# Nanobody variants against the copper chaperone PCu(A)C

The target, PCu(A)C from Guyparkeria: MQAAELQVSEPWVALAPPGAHATAGFMELHNPGDEPVDLVAADADGFDAVELHRSVNENGMHRMIEQERITVPAGGSVRLAPGGYHVMLIGIQRELAEGENVTLELTLADGSRQTVDAPVTPRGQAMGSHDSGHGHEH

The starting nanobody: EVQLVESGGGLVQPGGSLTLSCAASGFDIGGWSSAWYRQAPGKKRELVAFILDGGLIYYMDSVKGRFTISRDNAKNSVYLQMNSLRAEDTAVYYCAAVTNQKYSVSWGQGTLVTVSS

Predicted starting complex, target first:
Amino acid sequence: MQAAELQVSEPWVALAPPGAHATAGFMELHNPGDEPVDLVAADADGFDAVELHRSVNENGMHRMIEQERITVPAGGSVRLAPGGYHVMLIGIQRELAEGENVTLELTLADGSRQTVDAPVTPRGQAMGSHDSGHGHEH
Amino acid sequence: EVQLVESGGGLVQPGGSLTLSCAASGFDIGGWSSAWYRQAPGKKRELVAFILDGGLIYYMDSVKGRFTISRDNAKNSVYLQMNSLRAEDTAVYYCAAVTNQKYSVSWGQGTLVTVSS
Repeated sequence: MQAAELQVSEPWVALAPPGAHATAGFMELHNPGDEPVDLVAADADGFDAVELHRSVNENGMHRMIEQERITVPAGGSVRLAPGGYHVMLIGIQRELAEGENVTLELTLADGSRQTVDAPVTPRGQAMGSHDSGHGHEH
Repeated sequence: EVQLVESGGGLVQPGGSLTLSCAASGFDIGGWSSAWYRQAPGKKRELVAFILDGGLIYYMDSVKGRFTISRDNAKNSVYLQMNSLRAEDTAVYYCAAVTNQKYSVSWGQGTLVTVSS
């Protein structure tokens, strides 16, 4: 039985304001295999805790909901992006600067682990255009 | 020239509310992390709340549930709604934006909030 593996692309961590106690990490997860793969945990040196979260708009309130897992379908992808799923990095223990990397350790449901180096950026790269179905108000 | 200008401070009784505003010019505030800090007399400046690109929002524990940060990109402005104010919230409040250069922070001039009977 082969260990599960995700292909991680475009990892990054948002540069938070000085003194911030938390920030967020983002990436794209692709599952090349023929069975679903679950991401169940993440960790990072320099933080007290790391959690998997999803942003939602509920009754006009923007909220984040912790996730026990993020499932990547067989042959599919899930994007962790601003406004959606993300890795919440809590209890910043060391100063983060642009160009530094945060090393994330991802844990999959089968117990396998993967290391991802995510550069800290002051402005997350836009994950494509947001123009589809757009309206314009003045 | 990058500028941040805070307004909305004043004297308020405990339990009261204030809305702070921060108007930005010289850059588009929506593409950056924005924050409110405060500095009480004789204390270090501390982070109160911030909003990351994409709308992720964080609060210091002592203000969670009482303060709300928001951003209006069309008005190029950041706001702090402060409710249930306490004497310990007395401070000069500063707006800040993290710019694109090596963790550079642009600061406003500050607006004084006094919570007193």

The site centres on the target's Leu15–Ala20 loop. Binder residues surround its Pro17, and the binder's Ser33 and Tyr37 hydrogen-bond to its backbone. Alongside, the binder's CDR2 reaches strands bearing the target's Ala22, His62, Met64, His86 and Met88.

All structures and effects on binding described here are computed, with none measured in a laboratory. Each trial mutates the best design so far, called the parent.

## Trial 1: Ser33→Lys and Leu56→Gln

The binder's Ser33, in CDR1, hydrogen-bonds to the backbone of target Leu15 and touches Pro17. Its Leu56, in CDR2, rests against target Met64 and His86.

The variant's predicted interaction loses strength against the parent. No reliable pose emerges, but lysine may crowd the loop and glutamine may sacrifice nonpolar packing.

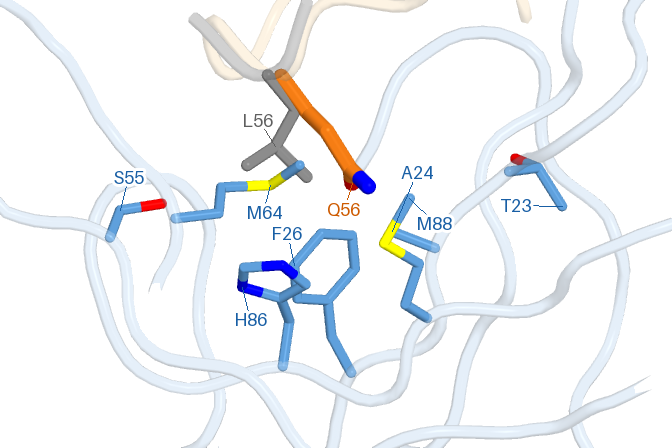
Leu56→Gln overlaid on the parent's pose, with the old side chain gray, the new one orange, and target residues including Met64 and His86 blue. Dashes in these pictures mark polar contacts in a single prediction; the discussion ignores those that don't recur across predictions.

## Trial 2: Asp53→Phe and Val98→Trp

In CDR2, Asp53 grazes target Pro82, Arg123 and Gly124; in CDR3, Val98 lies against target Pro17.

In our computational screen, the pair is predicted to weaken binding. The variant cannot be placed with confidence, though either aromatic ring could be too bulky.

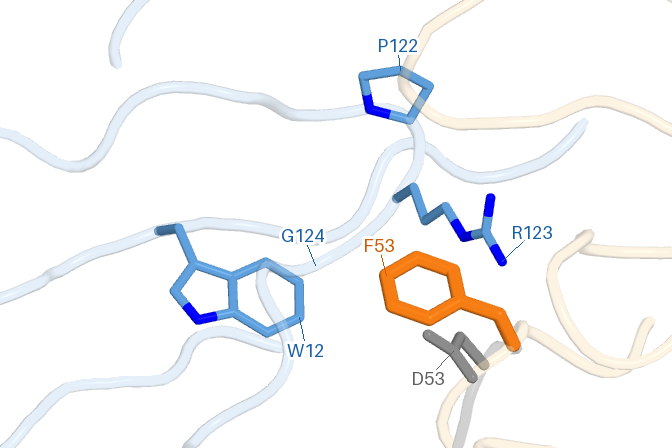
Asp53→Phe overlaid on the parent's pose near target Trp12 and Arg123.

## Trial 3: Gly31→Gln and Leu52→Arg

Gly31 of CDR1 just reaches target Arg123, while Leu52 of CDR2 contacts target Ala16.

Following these mutations, the nanobody is expected to bind more weakly. Its new contacts are uncertain; a charged arginine beside nonpolar Ala16 is one plausible cost.

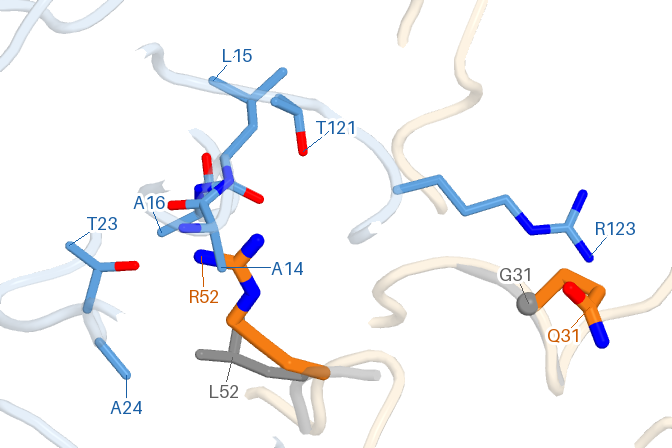
Leu52→Arg and Gly31→Gln overlaid on the parent's pose near target Ala16 and Arg123.

## Trial 4: Asn100→Leu

Asn100, in CDR3, makes only glancing contact with target Pro122.

The modelled interaction keeps roughly the strength of the parent, which is retained. The position may be too peripheral for leucine to matter, although there is no dependable pose to confirm this.

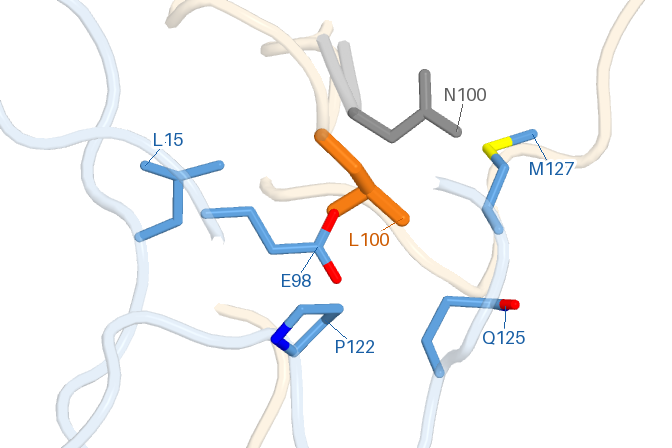
Asn100→Leu with target Glu98, Pro122 and Met127.

## Trial 5: Asp53→Gly and Tyr58→Met

Both positions belong to CDR2. Asp53 skirts target Pro82, Arg123 and Gly124, and Tyr58 covers target Ala22 and Met88.

The screen predicts that this pair strengthens binding, and the variant becomes the parent. Met58 keeps the tyrosine's partners and adds target Thr23, Gly53 brushes target Trp12 and Pro82, and the binder's Leu52 gains target Ala14. A flexible methionine, the loss of aspartate, or both may let CDR2 settle closer.

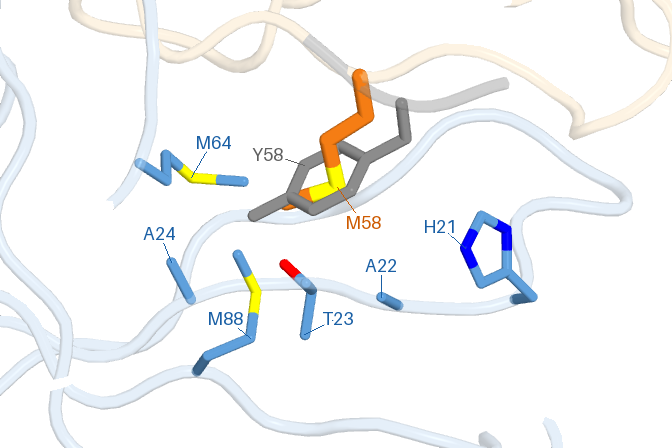
Tyr58→Met with target Ala22, Thr23 and Met88.

## Trial 6: Phe50→Met

The ring of CDR2's Phe50 sits against target Pro17 and Ala20.

After this mutation, the nanobody is predicted to bind more weakly. Methionine reaches the same residues, but the pose shifts, suggesting that the rigid ring holds the loop in position better than a flexible chain does.

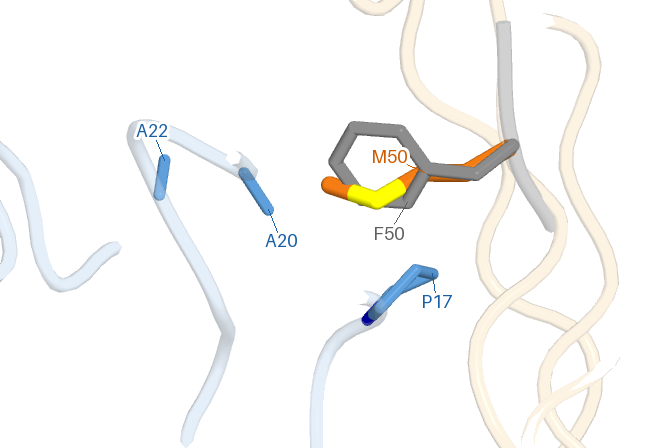
Phe50→Met with target Pro17, Ala20 and Ala22.

## Trial 7: Leu52→Trp and Leu56→Asn

The parent's Leu52 now meets target Ala14, Ala16 and Thr23, and its Leu56 meets target Met64 and His86.

The computed interaction loses a great deal of strength against the parent. No trustworthy pose is available; tryptophan may overfill one leucine's space, while polar asparagine may fill the other's poorly.

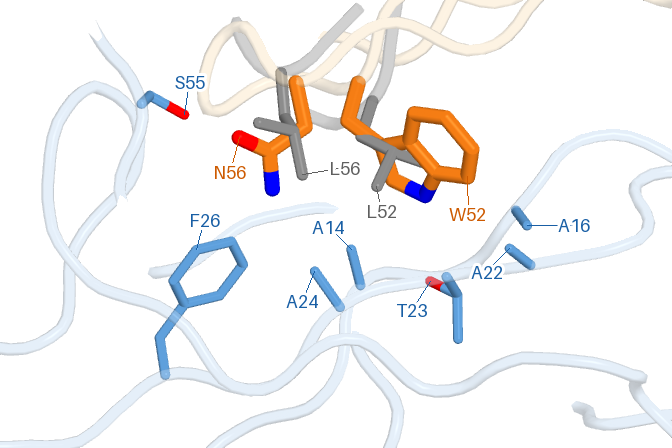
Leu52→Trp and Leu56→Asn overlaid on the parent's pose near target Ala14, Ala16 and Phe26.

## Trial 8: Phe50→Tyr and Leu52→Arg

The binder's Phe50 contacts target Pro17 and Ala20, close to where its Leu52 contacts target Ala14, Ala16 and Thr23.

These mutations are predicted to weaken binding. The geometry is unresolved, but bringing a hydroxyl or a charge into this largely nonpolar patch could strip it of water without offering a partner.

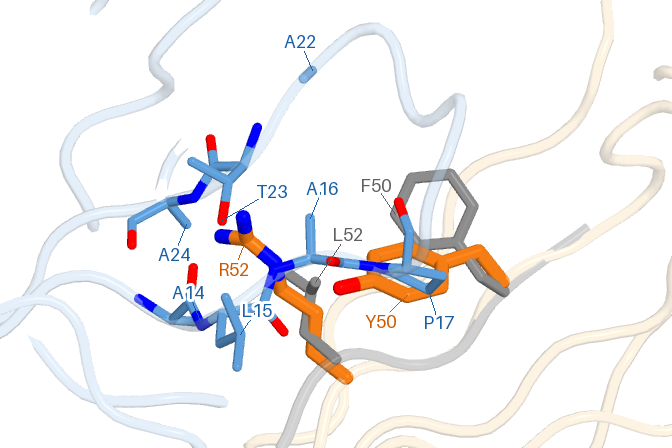
Leu52→Arg and Phe50→Tyr overlaid on the parent's pose near target Ala16, Pro17 and Thr23.

## Trial 9: Gly54→Ile

Gly54, in CDR2, lies at the edge of contact with target Pro82.

With isoleucine here, the nanobody is expected to bind more weakly. The new side chain packs against target Trp12, Phe26, Pro82 and Gly124, so contacts alone do not explain the loss. Perhaps the turn needs backbone angles that glycine adopts more easily.

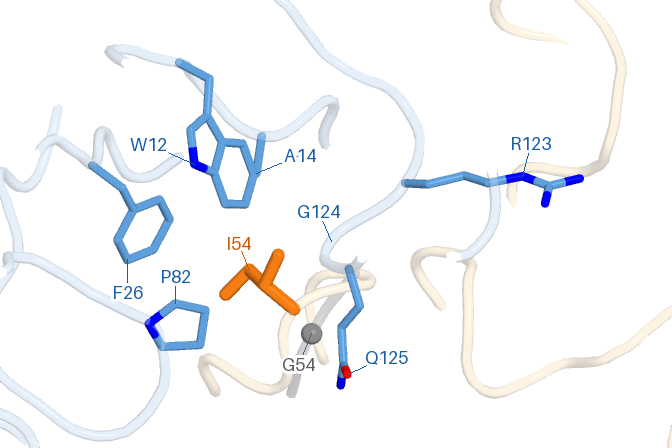
Gly54→Ile with target Trp12, Phe26 and Pro82.

## Trial 10: Ala35→Tyr

The methyl group of CDR1's Ala35 touches target Pro17.

The variant's predicted interaction is far weaker than the parent's. Although no convincing pose results, the likely cause is steric: a tyrosine ring would compete for the space that receives Pro17.

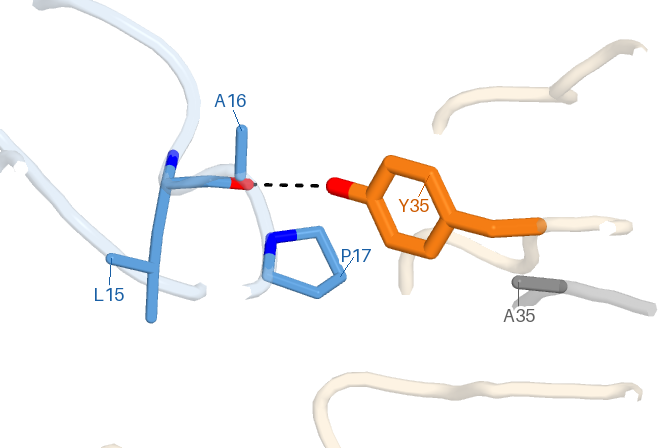
Ala35→Tyr with target Leu15, Ala16 and Pro17.

## Trial 11: Ile57→Pro

Ile57, in CDR2, leans on target His62.

In the screen, proline is predicted to strengthen binding greatly, and it is carried forward. The His62 contact persists and others appear elsewhere: binder Leu47 meets target Gly19, binder Leu52 meets target Ala24, and binder Tyr103 hydrogen-bonds to the backbone of target Leu96. Because proline restricts backbone rotation, it may hold CDR2 in a shape that seats the whole nanobody better.

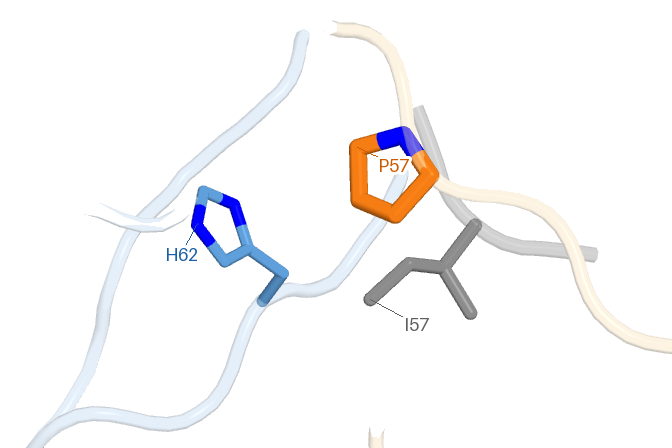
Ile57→Pro with target His62.

## Trial 12: Leu56→Asn and Tyr59→Phe

In CDR2, Leu56 now nestles among target Phe26, Met64, Pro82 and His86, whereas Tyr59 scarcely reaches target His21.

Following these mutations, predicted binding is much weaker. Asn56 keeps Phe26 and hydrogen-bonds to the backbone of target Gly83, and Phe59 grazes target His62. The pose shifts, and binder Tyr103 loses its hydrogen bonds to target Leu96 and Ala97. The new polar bond probably cannot repay the lost leucine packing, though Phe59 may contribute.

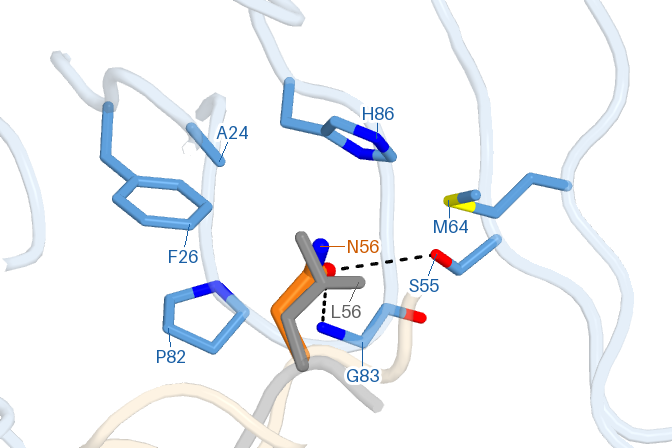
Leu56→Asn with target Phe26, Met64 and Gly83.

## Trial 13: Tyr59→Gln and Tyr103→Gly

The binder's Tyr59 brushes target His21. Its Tyr103, in CDR3, lies across target Leu15, Leu96 and Ala97, hydrogen-bonding to the backbone of the latter two.

The modelled interaction gains strength over the parent, and both mutations are kept. Gln59 remains marginal at His21, and Gly103 retains only a faint contact with Leu15. The contacts do not account for the gain, and neither mutation can be credited alone.

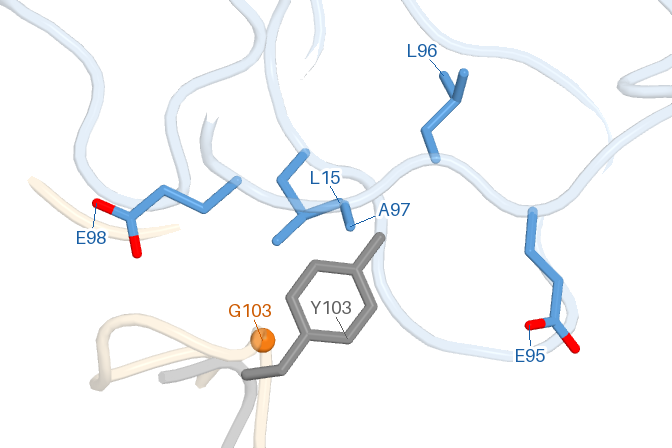
Tyr103→Gly with target Leu15, Leu96 and Ala97.

## Trial 14: Ser33→Asp and Asn100→Trp

In this parent, Ser33 only skims target Leu15 and Pro122, and the binder's Asn100 also lightly touches Pro122.

The pair is predicted to weaken binding sharply. Asp33 contacts target Arg123, while Trp100 stays peripheral. As the pose shifts, binder Met60 gains target Ala20, but binder Gly31 loses its backbone hydrogen bond with target Gly124, and binder Trp32 leaves Pro122 and Arg123. The added charge or bulk may displace CDR1.

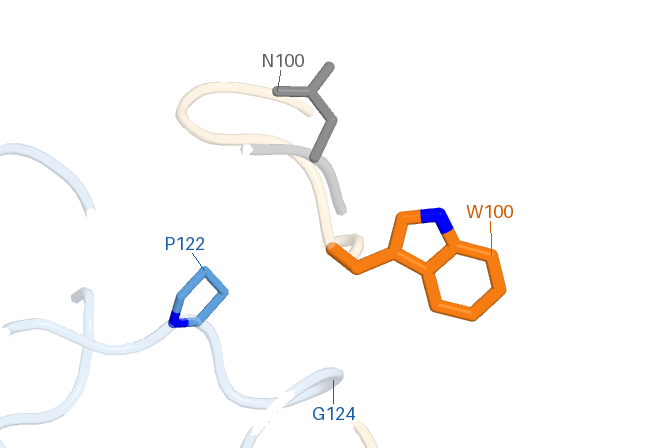
Asn100→Trp with target Pro122 and Gly124.

## Trial 15: Leu56→Phe and Gln101→His

The binder's Leu56 sits among target Phe26, Met64, Pro82 and His86; Gln101, in CDR3, hardly touches target Glu98 and Pro122.

After these mutations, the nanobody is expected to bind far more weakly. Phe56 gains target Ala24 and Met88 but loses Pro82, while His101 keeps the same slight contacts. The ring may fit less well than leucine, though an effect of histidine cannot be excluded.

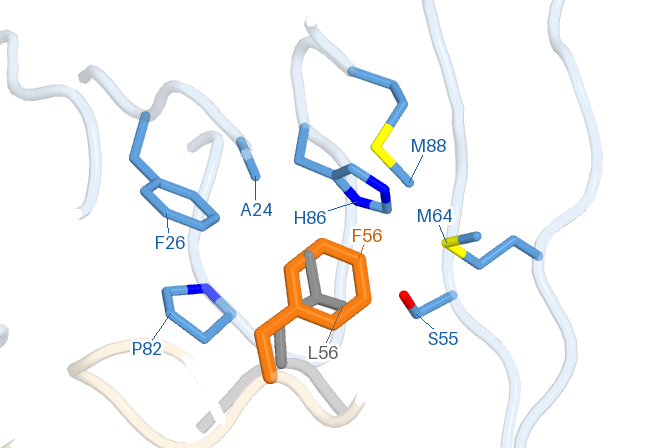
Leu56→Phe with target Phe26, Met64, His86 and Met88.

## The resulting design

The best design carries Asp53→Gly, Ile57→Pro, Tyr58→Met, Tyr59→Gln and Tyr103→Gly. It has a confidently modelled interface and is predicted to bind far better than the start.

Its sequence: EVQLVESGGGLVQPGGSLTLSCAASGFDIGGWSSAWYRQAPGKKRELVAFILGGGLPMQMDSVKGRFTISRDNAKNSVYLQMNSLRAEDTAVYYCAAVTNQKGSVSWGQGTLVTVSS

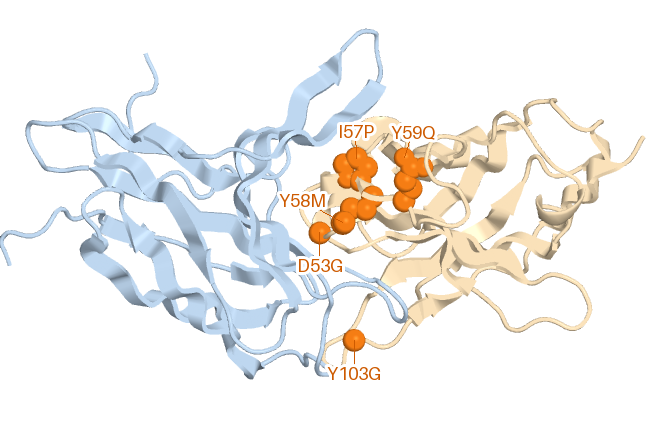
The final complex, with the target pale blue, the binder pale orange and side chains that differ from the start as orange spheres.

## What this target wants from a binder

The predictions favor a close, mostly nonpolar cradle for the target's Pro17 loop. The binder supplies a small Ala35, an aliphatic Leu47 and an aromatic Phe50, with Tyr37 hydrogen-bonding to the backbone of target Pro18. Its Gly31 and Trp32 hold the target's Pro122–Gly124 segment.

In CDR2, they favor leucine at 52 against the target's alanines, leucine at 56 beside target Phe26 and Met64, glycine at 54 and, especially, proline at 57. Binder Gly53 with Met58, and Gln59 with Gly103, are supported only as pairs.

They disfavor bulk at binder positions 35 and 54 and methionine at 50. On the evidence of paired mutations, charge at 33 and polar or aromatic replacements for either CDR2 leucine are also best avoided. On this surface, fit and backbone shape appear to matter more than added contacts.